Client: The target is a TIGR01244 family phosphatase from Phyllobacteriaceae.

Target sequence: MDIKYIAADVAVCGQISQADIAALRAQGFKSLICNRPDGESADQVDAEDIRSVAVAAGLEFRFIPVSPATGITPDNLQNTIDALEELPRPIFAYCRSGARSANLYQAAVMRGARP

Starting minibinder: SNEDLNVTKDDVMKAKDKVVSAGNFEKVLAGEIAMAKARVKREGTKASKADLARTQAIYANTMKFRKEYKAELPKLEARNARVVARKKATGEPQ

Structure prediction before any mutation:
Amino acid sequence: MDIKYIAADVAVCGQISQADIAALRAQGFKSLICNRPDGESADQVDAEDIRSVAVAAGLEFRFIPVSPATGITPDNLQNTIDALEELPRPIFAYCRSGARSANLYQAAVMRGARP
Amino acid sequence: SNEDLNVTKDDVMKAKDKVVSAGNFEKVLAGEIAMAKARVKREGTKASKADLARTQAIYANTMKFRKEYKAELPKLEARNARVVARKKATGEPQ
Repeated sequence: MDIKYIAADVAVCGQISQADIAALRAQGFKSLICNRPDGESADQVDAEDIRSVAVAAGLEFRFIPVSPATGITPDNLQNTIDALEELPRPIFAYCRSGARSANLYQAAVMRGARP
Repeated sequence: SNEDLNVTKDDVMKAKDKVVSAGNFEKVLAGEIAMAKARVKREGTKASKADLARTQAIYANTMKFRKEYKAELPKLEARNARVVARKKATGEPQ
């Protein structure tokens, strides 16, 4: 995993697998956000398969997809604002490369979300 | 040093994602700048002017990032094409 911290307690990354969940917990992450819609790649682990392992490991999980076609929308922006207020920190967010996750975080903070 | 250092299809797809994501984010930032300008006109405070300036700086940086990734993408595509061709010619797995 190529983890990039974008705030003191918020990090982004590209696609992960179920095997990565133990390492994320060991690093102290309390919450995961998946920003990647299912079906972008044939070998992609679906959000629900990540969620089931993450929840079993004691992590909170949010699925807030950002489609490359539509980008940041009022719905995924508001869901991210809510997640940044509600989720236990530190937070780990991922998409294909981490770029959509980082941009959505920045947009949410510009709209008054907790950094 | 070998510029083609096993550039994968996944490396290319990540770079494409960064270009598309930056372009979509520029659209969001354009809307944020319009709202920040309206707030400065309405309020005229140091805080409202600082918010506009910060949003404009993020927009400028995003444009620079997108331009850099757009320039890099065809180089990565060409490198990946050479890796694929080499592996096909040698029987090495893709």

Consultant: Every structure and binding outcome here is a computed prediction rather than a measurement.

Client: What does Asp17→Gly + Lys18→Asn do to the binder?

Consultant: Predicted binding is much weaker. In the binder's first helix, Asp17 forms a salt bridge with the target's Arg100 and a hydrogen bond with Ser97, which Lys18 also touches. Glycine has no side chain to supply those bonds, and no reliable pose emerges.

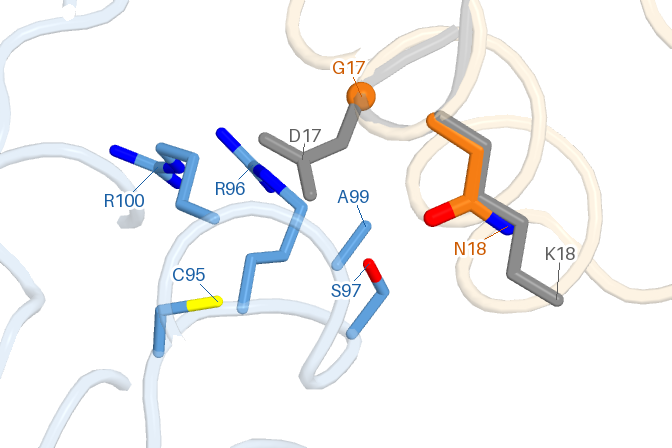
Asp17→Gly + Lys18→Asn overlaid on the earlier pose, with old side chains gray, new ones orange and target residues, including Ser97 and Arg100, blue. The close-ups each come from a single predicted structure, whose polar contacts are dashed; only those that persist from model to model count as bonds in the text.

Client: And Lys14→Glu + Ser21→Gly?

Consultant: This is predicted to diminish binding sharply. Lys14 originally rests on the target's Ser97, while Ser21 lies against Ala99 and has a backbone hydrogen bond with Asn103. The placement becomes uncertain, perhaps because of the reversed charge or because glycine loosens the helix.

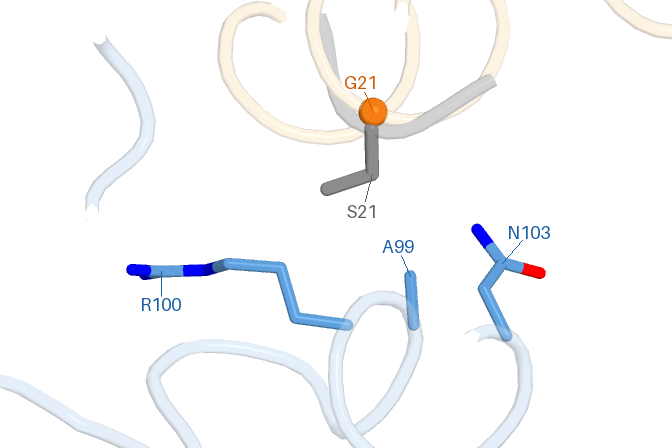
Ser21→Gly overlaid on the earlier pose, near target Ala99 and Asn103.

Client: What about Asp17→Glu + Ile58→Gln?

Consultant: Predicted binding falls steeply, with no dependable pose. Glutamate keeps the charge, but its extra length may misalign the bonds to the target's Ser97 and Arg100. In the binder's second helix, glutamine also replaces a nonpolar side chain lying against target Gln106.

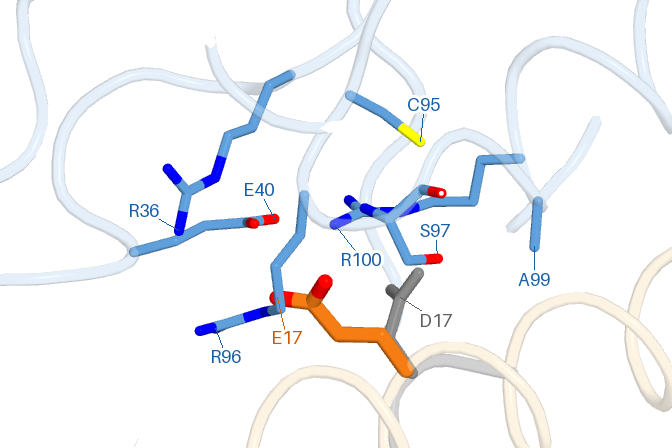
Asp17→Glu overlaid on the earlier pose, near target Ser97 and Arg100.

Client: How does Phe25→Asn + Glu32→Ala fare?

Consultant: Predicted binding is about the same, but the binder sits differently. Originally Phe25 covers the target's Ile72, Asn103, Gln106 and Met110, and Glu32 pairs with Arg111. Now Asn25 hydrogen-bonds to the backbone of target Ile3 and Tyr5, and Ala32 meets Ala8. This doesn't show that the old contacts are dispensable at the original site, and we keep the starting design.

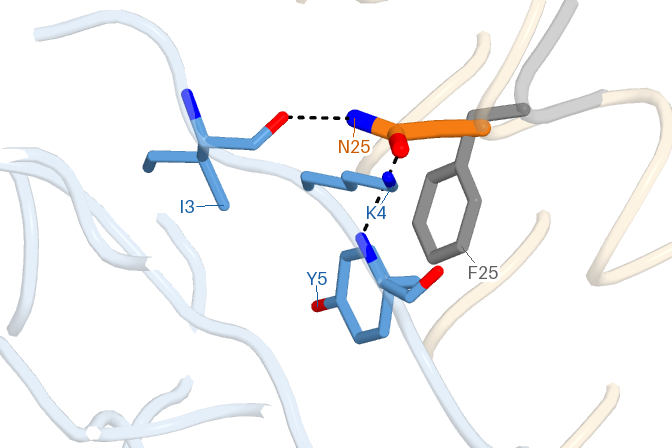
Phe25→Asn near target Ile3 and Tyr5, with the old binder overlaid on the new pose.

Client: What comes of Lys14→Arg + Asp17→Glu?

Consultant: Much weaker predicted binding. Both charges survive, yet the binder has no trustworthy position. The old side chains both meet the target's Ser97, so shape may matter as well as charge there.

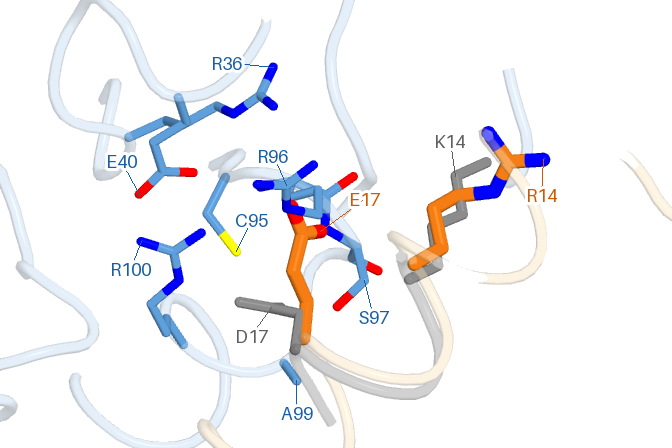
Lys14→Arg + Asp17→Glu overlaid on the earlier pose, near target Arg96, Ser97 and Arg100.

Client: And Ser21→Ala + Met35→Glu?

Consultant: The pair is predicted to diminish binding greatly, leaving the pose unresolved. Alanine removes a hydroxyl beside the target's Ala99 and Asn103, while Met35 only grazes Arg111 to begin with. Those contacts don't readily explain so large a loss.

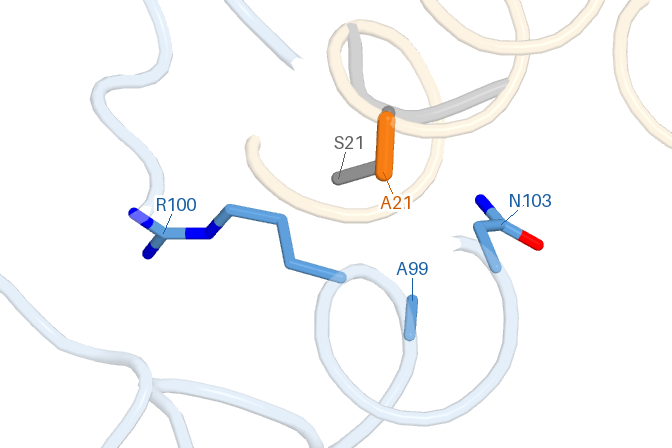
Ser21→Ala overlaid on the earlier pose, near target Ala99 and Asn103.

Client: What about Ala36→Lys + Ala47→Glu?

Consultant: Predicted binding is stronger. Neither alanine has a steady target contact; Lys36 now brushes the target's Met110, and Glu47 stays clear. Elsewhere, binder Phe25 gains target Ala107 and binder Ile58 gains Met110, while Glu32 loses its packing against Arg111 but keeps the salt bridge. The benefit may come from this slight reseating. This becomes the best design so far, and we build on it.

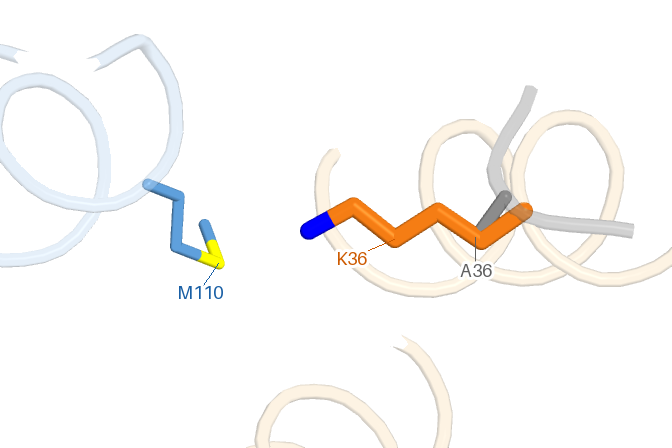
Ala36→Lys beside target Met110.

Client: What does Lys14→Glu + Glu32→Val do?

Consultant: It is predicted to diminish binding severely. Valine cannot keep Glu32's salt bridge with the target's Arg111, and the charge beside Ser97 flips. No credible pose remains.

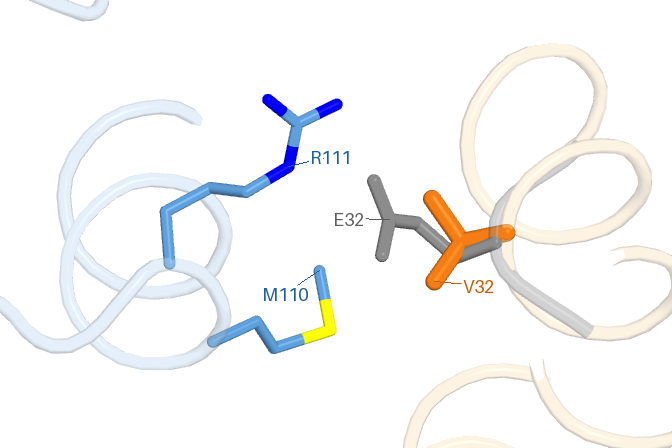
Glu32→Val overlaid on the earlier pose, near target Met110 and Arg111.

Client: And Lys18→Met + Glu32→Leu?

Consultant: Predicted binding is far weaker, with an uncertain placement. Methionine resembles lysine in length but lacks its charge beside the target's Ser97, and leucine offers Arg111 no ionic partner. Either change could be responsible.

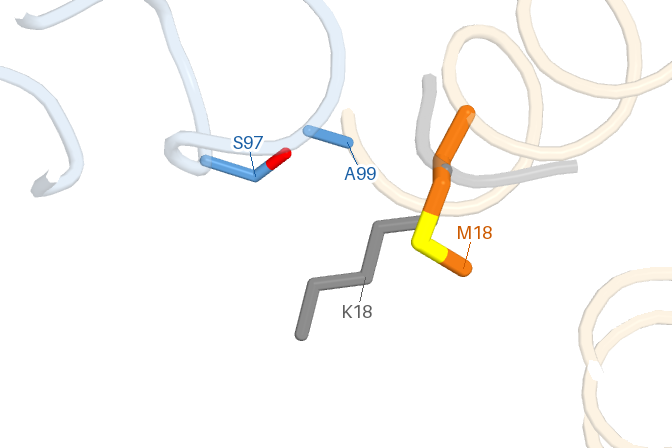
Lys18→Met overlaid on the earlier pose, near target Ser97 and Ala99.

Client: How about Asp17→Ser + Ala22→Leu?

Consultant: Predicted binding drops heavily, and the pose is unreliable. Serine can hydrogen-bond but cannot replace the salt bridge to the target's Arg100. Leucine also adds bulk where Ala22 just skims Asn103.

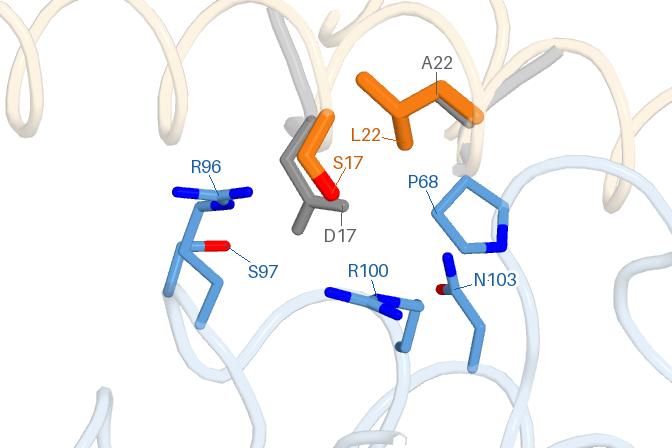
Asp17→Ser + Ala22→Leu overlaid on the earlier pose, near target Arg100 and Asn103.

Client: And Ala22→Leu + Ile58→Leu?

Consultant: This is predicted to diminish binding substantially. Ile58 fits against the target's Gln106 and Met110, and leucine branches differently. That, or crowding at binder position 22, may be why no clear pose appears.

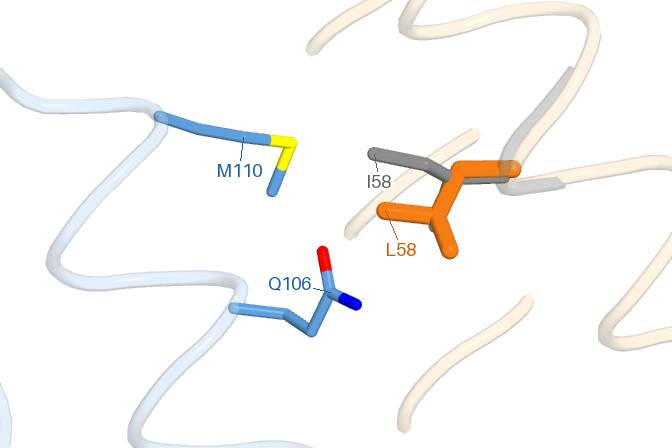
Ile58→Leu overlaid on the earlier pose, near target Gln106 and Met110.

Client: What happens with Val20→Ala + Leu29→Ile?

Consultant: Predicted binding is essentially unchanged. Ala20 grazes the target's Pro68 as valine does, while Ile29 touches Met110 more lightly than leucine. Binder Asn24 and Glu32 gain packing against target Gly71 and Arg111 respectively, but Phe25 loses Ile72. These shifts may cancel out, and the mutations are not kept.

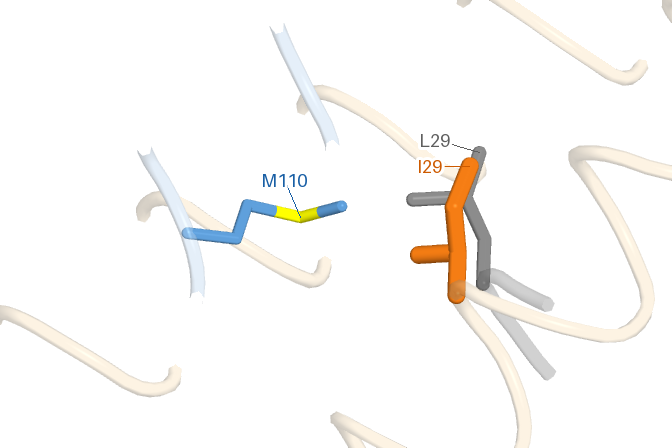
Leu29→Ile beside target Met110.

Client: And Met13→Glu + Lys18→Glu?

Consultant: Predicted binding is much weaker. Glu13 still lies against the target's Arg96, and Glu18 hydrogen-bonds to Ser97 where lysine only leans on it. Binder Asn24 and Glu32 also pick up packing against target Gly71 and Arg111. The contacts don't account for the loss.

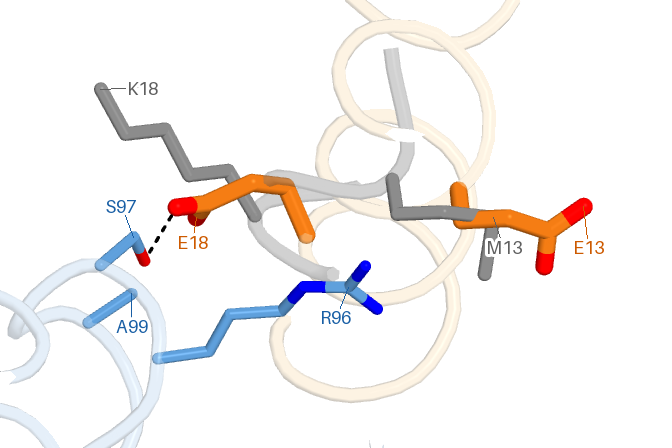
Met13→Glu + Lys18→Glu near target Arg96 and Ser97.

Client: What about Arg54→Glu + Glu77→Lys?

Consultant: They are predicted to diminish binding markedly, with no settled pose. Neither second-helix residue has a steady target contact beforehand, so contacts give no explanation. Reversing the charges might disturb the binder's own fold.

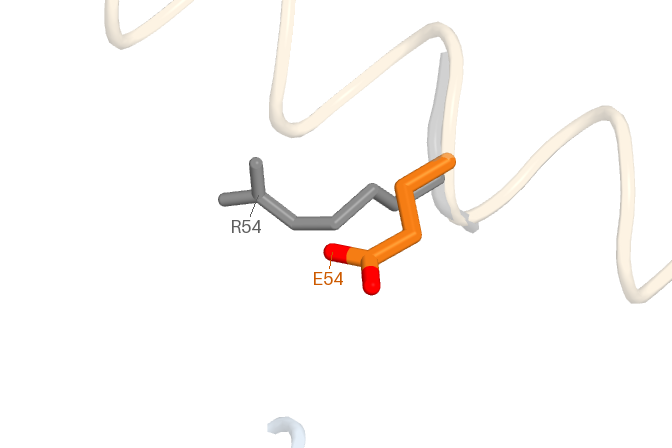
Arg54→Glu overlaid on the earlier pose, with no target residue close enough to draw.

Client: How does Asp17→Pro + Leu29→Arg turn out?

Consultant: Predicted binding is far weaker, and the placement is doubtful. Proline gives up the bonds to the target's Ser97 and Arg100 and tends to disrupt helices. Arginine puts a charge where leucine meets nonpolar Met110.

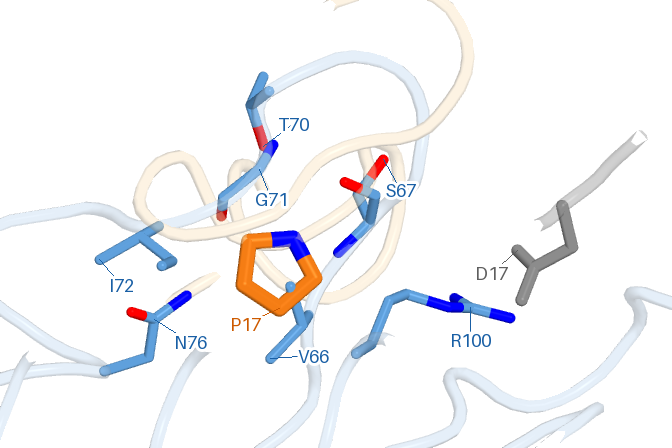
Asp17→Pro overlaid on the earlier pose, near target Ser67 and Arg100.

Client: And Leu29→Phe + Ile58→Val?

Consultant: Predicted binding declines sharply, without a convincing pose. Both original side chains touch the target's Met110. Enlarging one and shortening the other may spoil that fit, even though both stay hydrophobic.

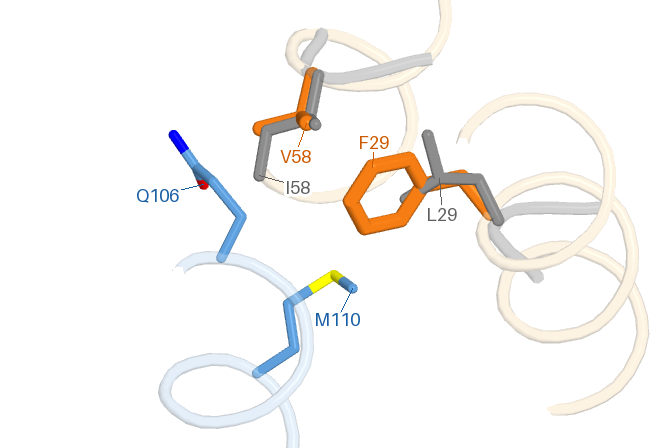
Leu29→Phe + Ile58→Val overlaid on the earlier pose, near target Gln106 and Met110.

Client: What does Lys14→Ala + Asp17→Glu give?

Consultant: Far weaker predicted binding, with no reliable placement. Alanine removes the long side chain resting on the target's Ser97. Every design with Glu17 shows a large loss, which suggests that aspartate's shorter reach matters, although the mutation never appears alone.

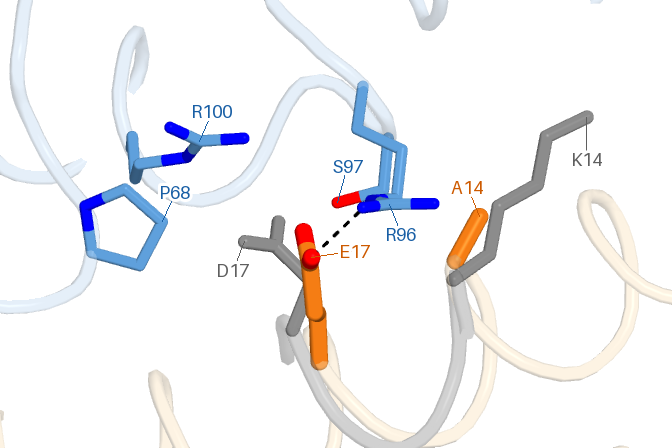
Lys14→Ala + Asp17→Glu near target Arg96, Ser97 and Arg100.

Client: And Phe25→Gly + Glu32→Lys?

Consultant: The combination is predicted to diminish binding drastically. Glycine removes the ring spanning the target's Ile72, Asn103, Gln106, Ala107 and Met110, and lysine would set a positive charge against Arg111. The pose is left undetermined.

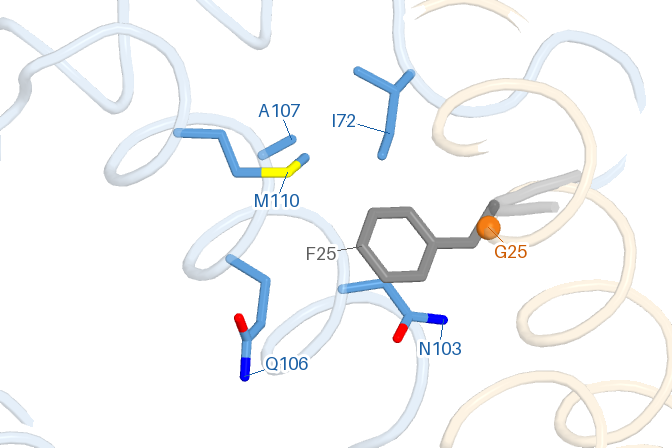
Phe25→Gly overlaid on the earlier pose, near target Ile72, Ala107 and Met110.

Client: What about Ala15→Leu + Val28→Trp?

Consultant: This is predicted to boost binding greatly. Val28 reaches only the target's Ile72, whereas Trp28 also lies against Leu77, Ala107, Met110 and Arg111. Binder Phe25 gives up Ala107 and Met110, and Asn24 gains target Gly71. Position 15 has no steady contact before or after, so the large ring covering a mostly nonpolar patch is the likelier cause, though it isn't tested alone. We keep both mutations.

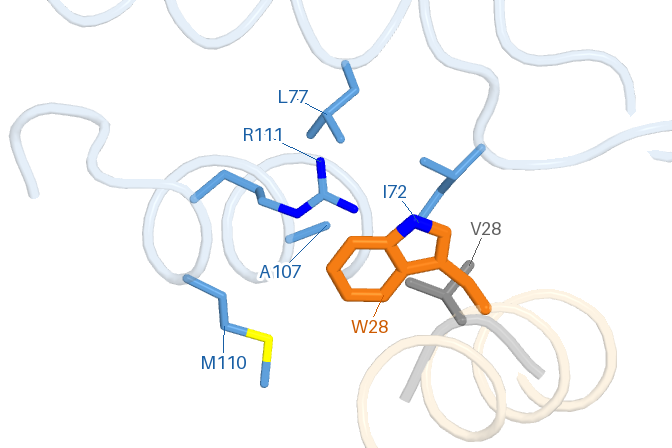
Val28→Trp among target Ile72, Leu77, Ala107, Met110 and Arg111.

Client: Which design is best overall?

Consultant: That one, which carries Ala15→Leu + Val28→Trp + Ala36→Lys + Ala47→Glu. Its predicted binding is much stronger than the starting design's, and its interface is modelled with confidence.

Final sequence: SNEDLNVTKDDVMKLKDKVVSAGNFEKWLAGEIAMKKARVKREGTKESKADLARTQAIYANTMKFRKEYKAELPKLEARNARVVARKKATGEPQ

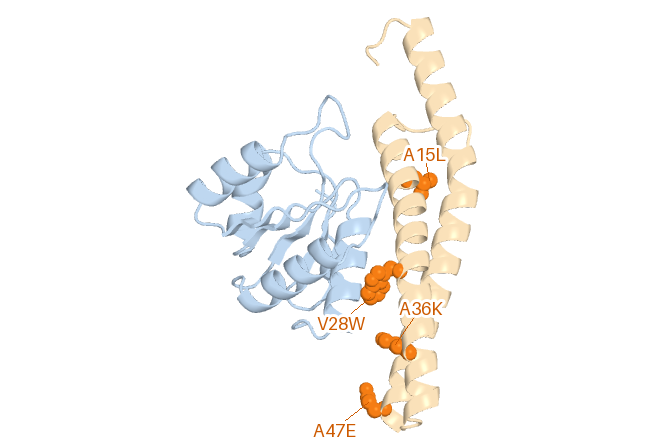
The whole final complex, with the target pale blue, the binder pale orange and side chains that differ from the start as orange spheres.

Client: What does this target want from a binder?

Consultant: The predictions favor a helix joining a polar anchor to a hydrophobic patch, though paired mutations leave individual roles inferred. At the anchor, they favor short, acidic Asp17 for the target's Ser97 and Arg100, flanked by binder Met13, Lys14 and Lys18. Further along, small, polar Ser21 and Asn24 suit the target's Asn103 and the backbone of Pro68.

At the patch, they favor aromatic Phe25 and especially bulky Trp28, which lies between the target's Ile72 and Met110. Aliphatic side chains at binder positions 29 and 58 flank Met110, and acidic Glu32 pairs with Arg111.

They argue against replacing Asp17, even with glutamate, putting glycine in the contact helix, enlarging Ala22, reshaping Ile58, or losing Glu32's charge in this pose. Charge reversals in the binder also accompany large predicted losses, even away from the interface.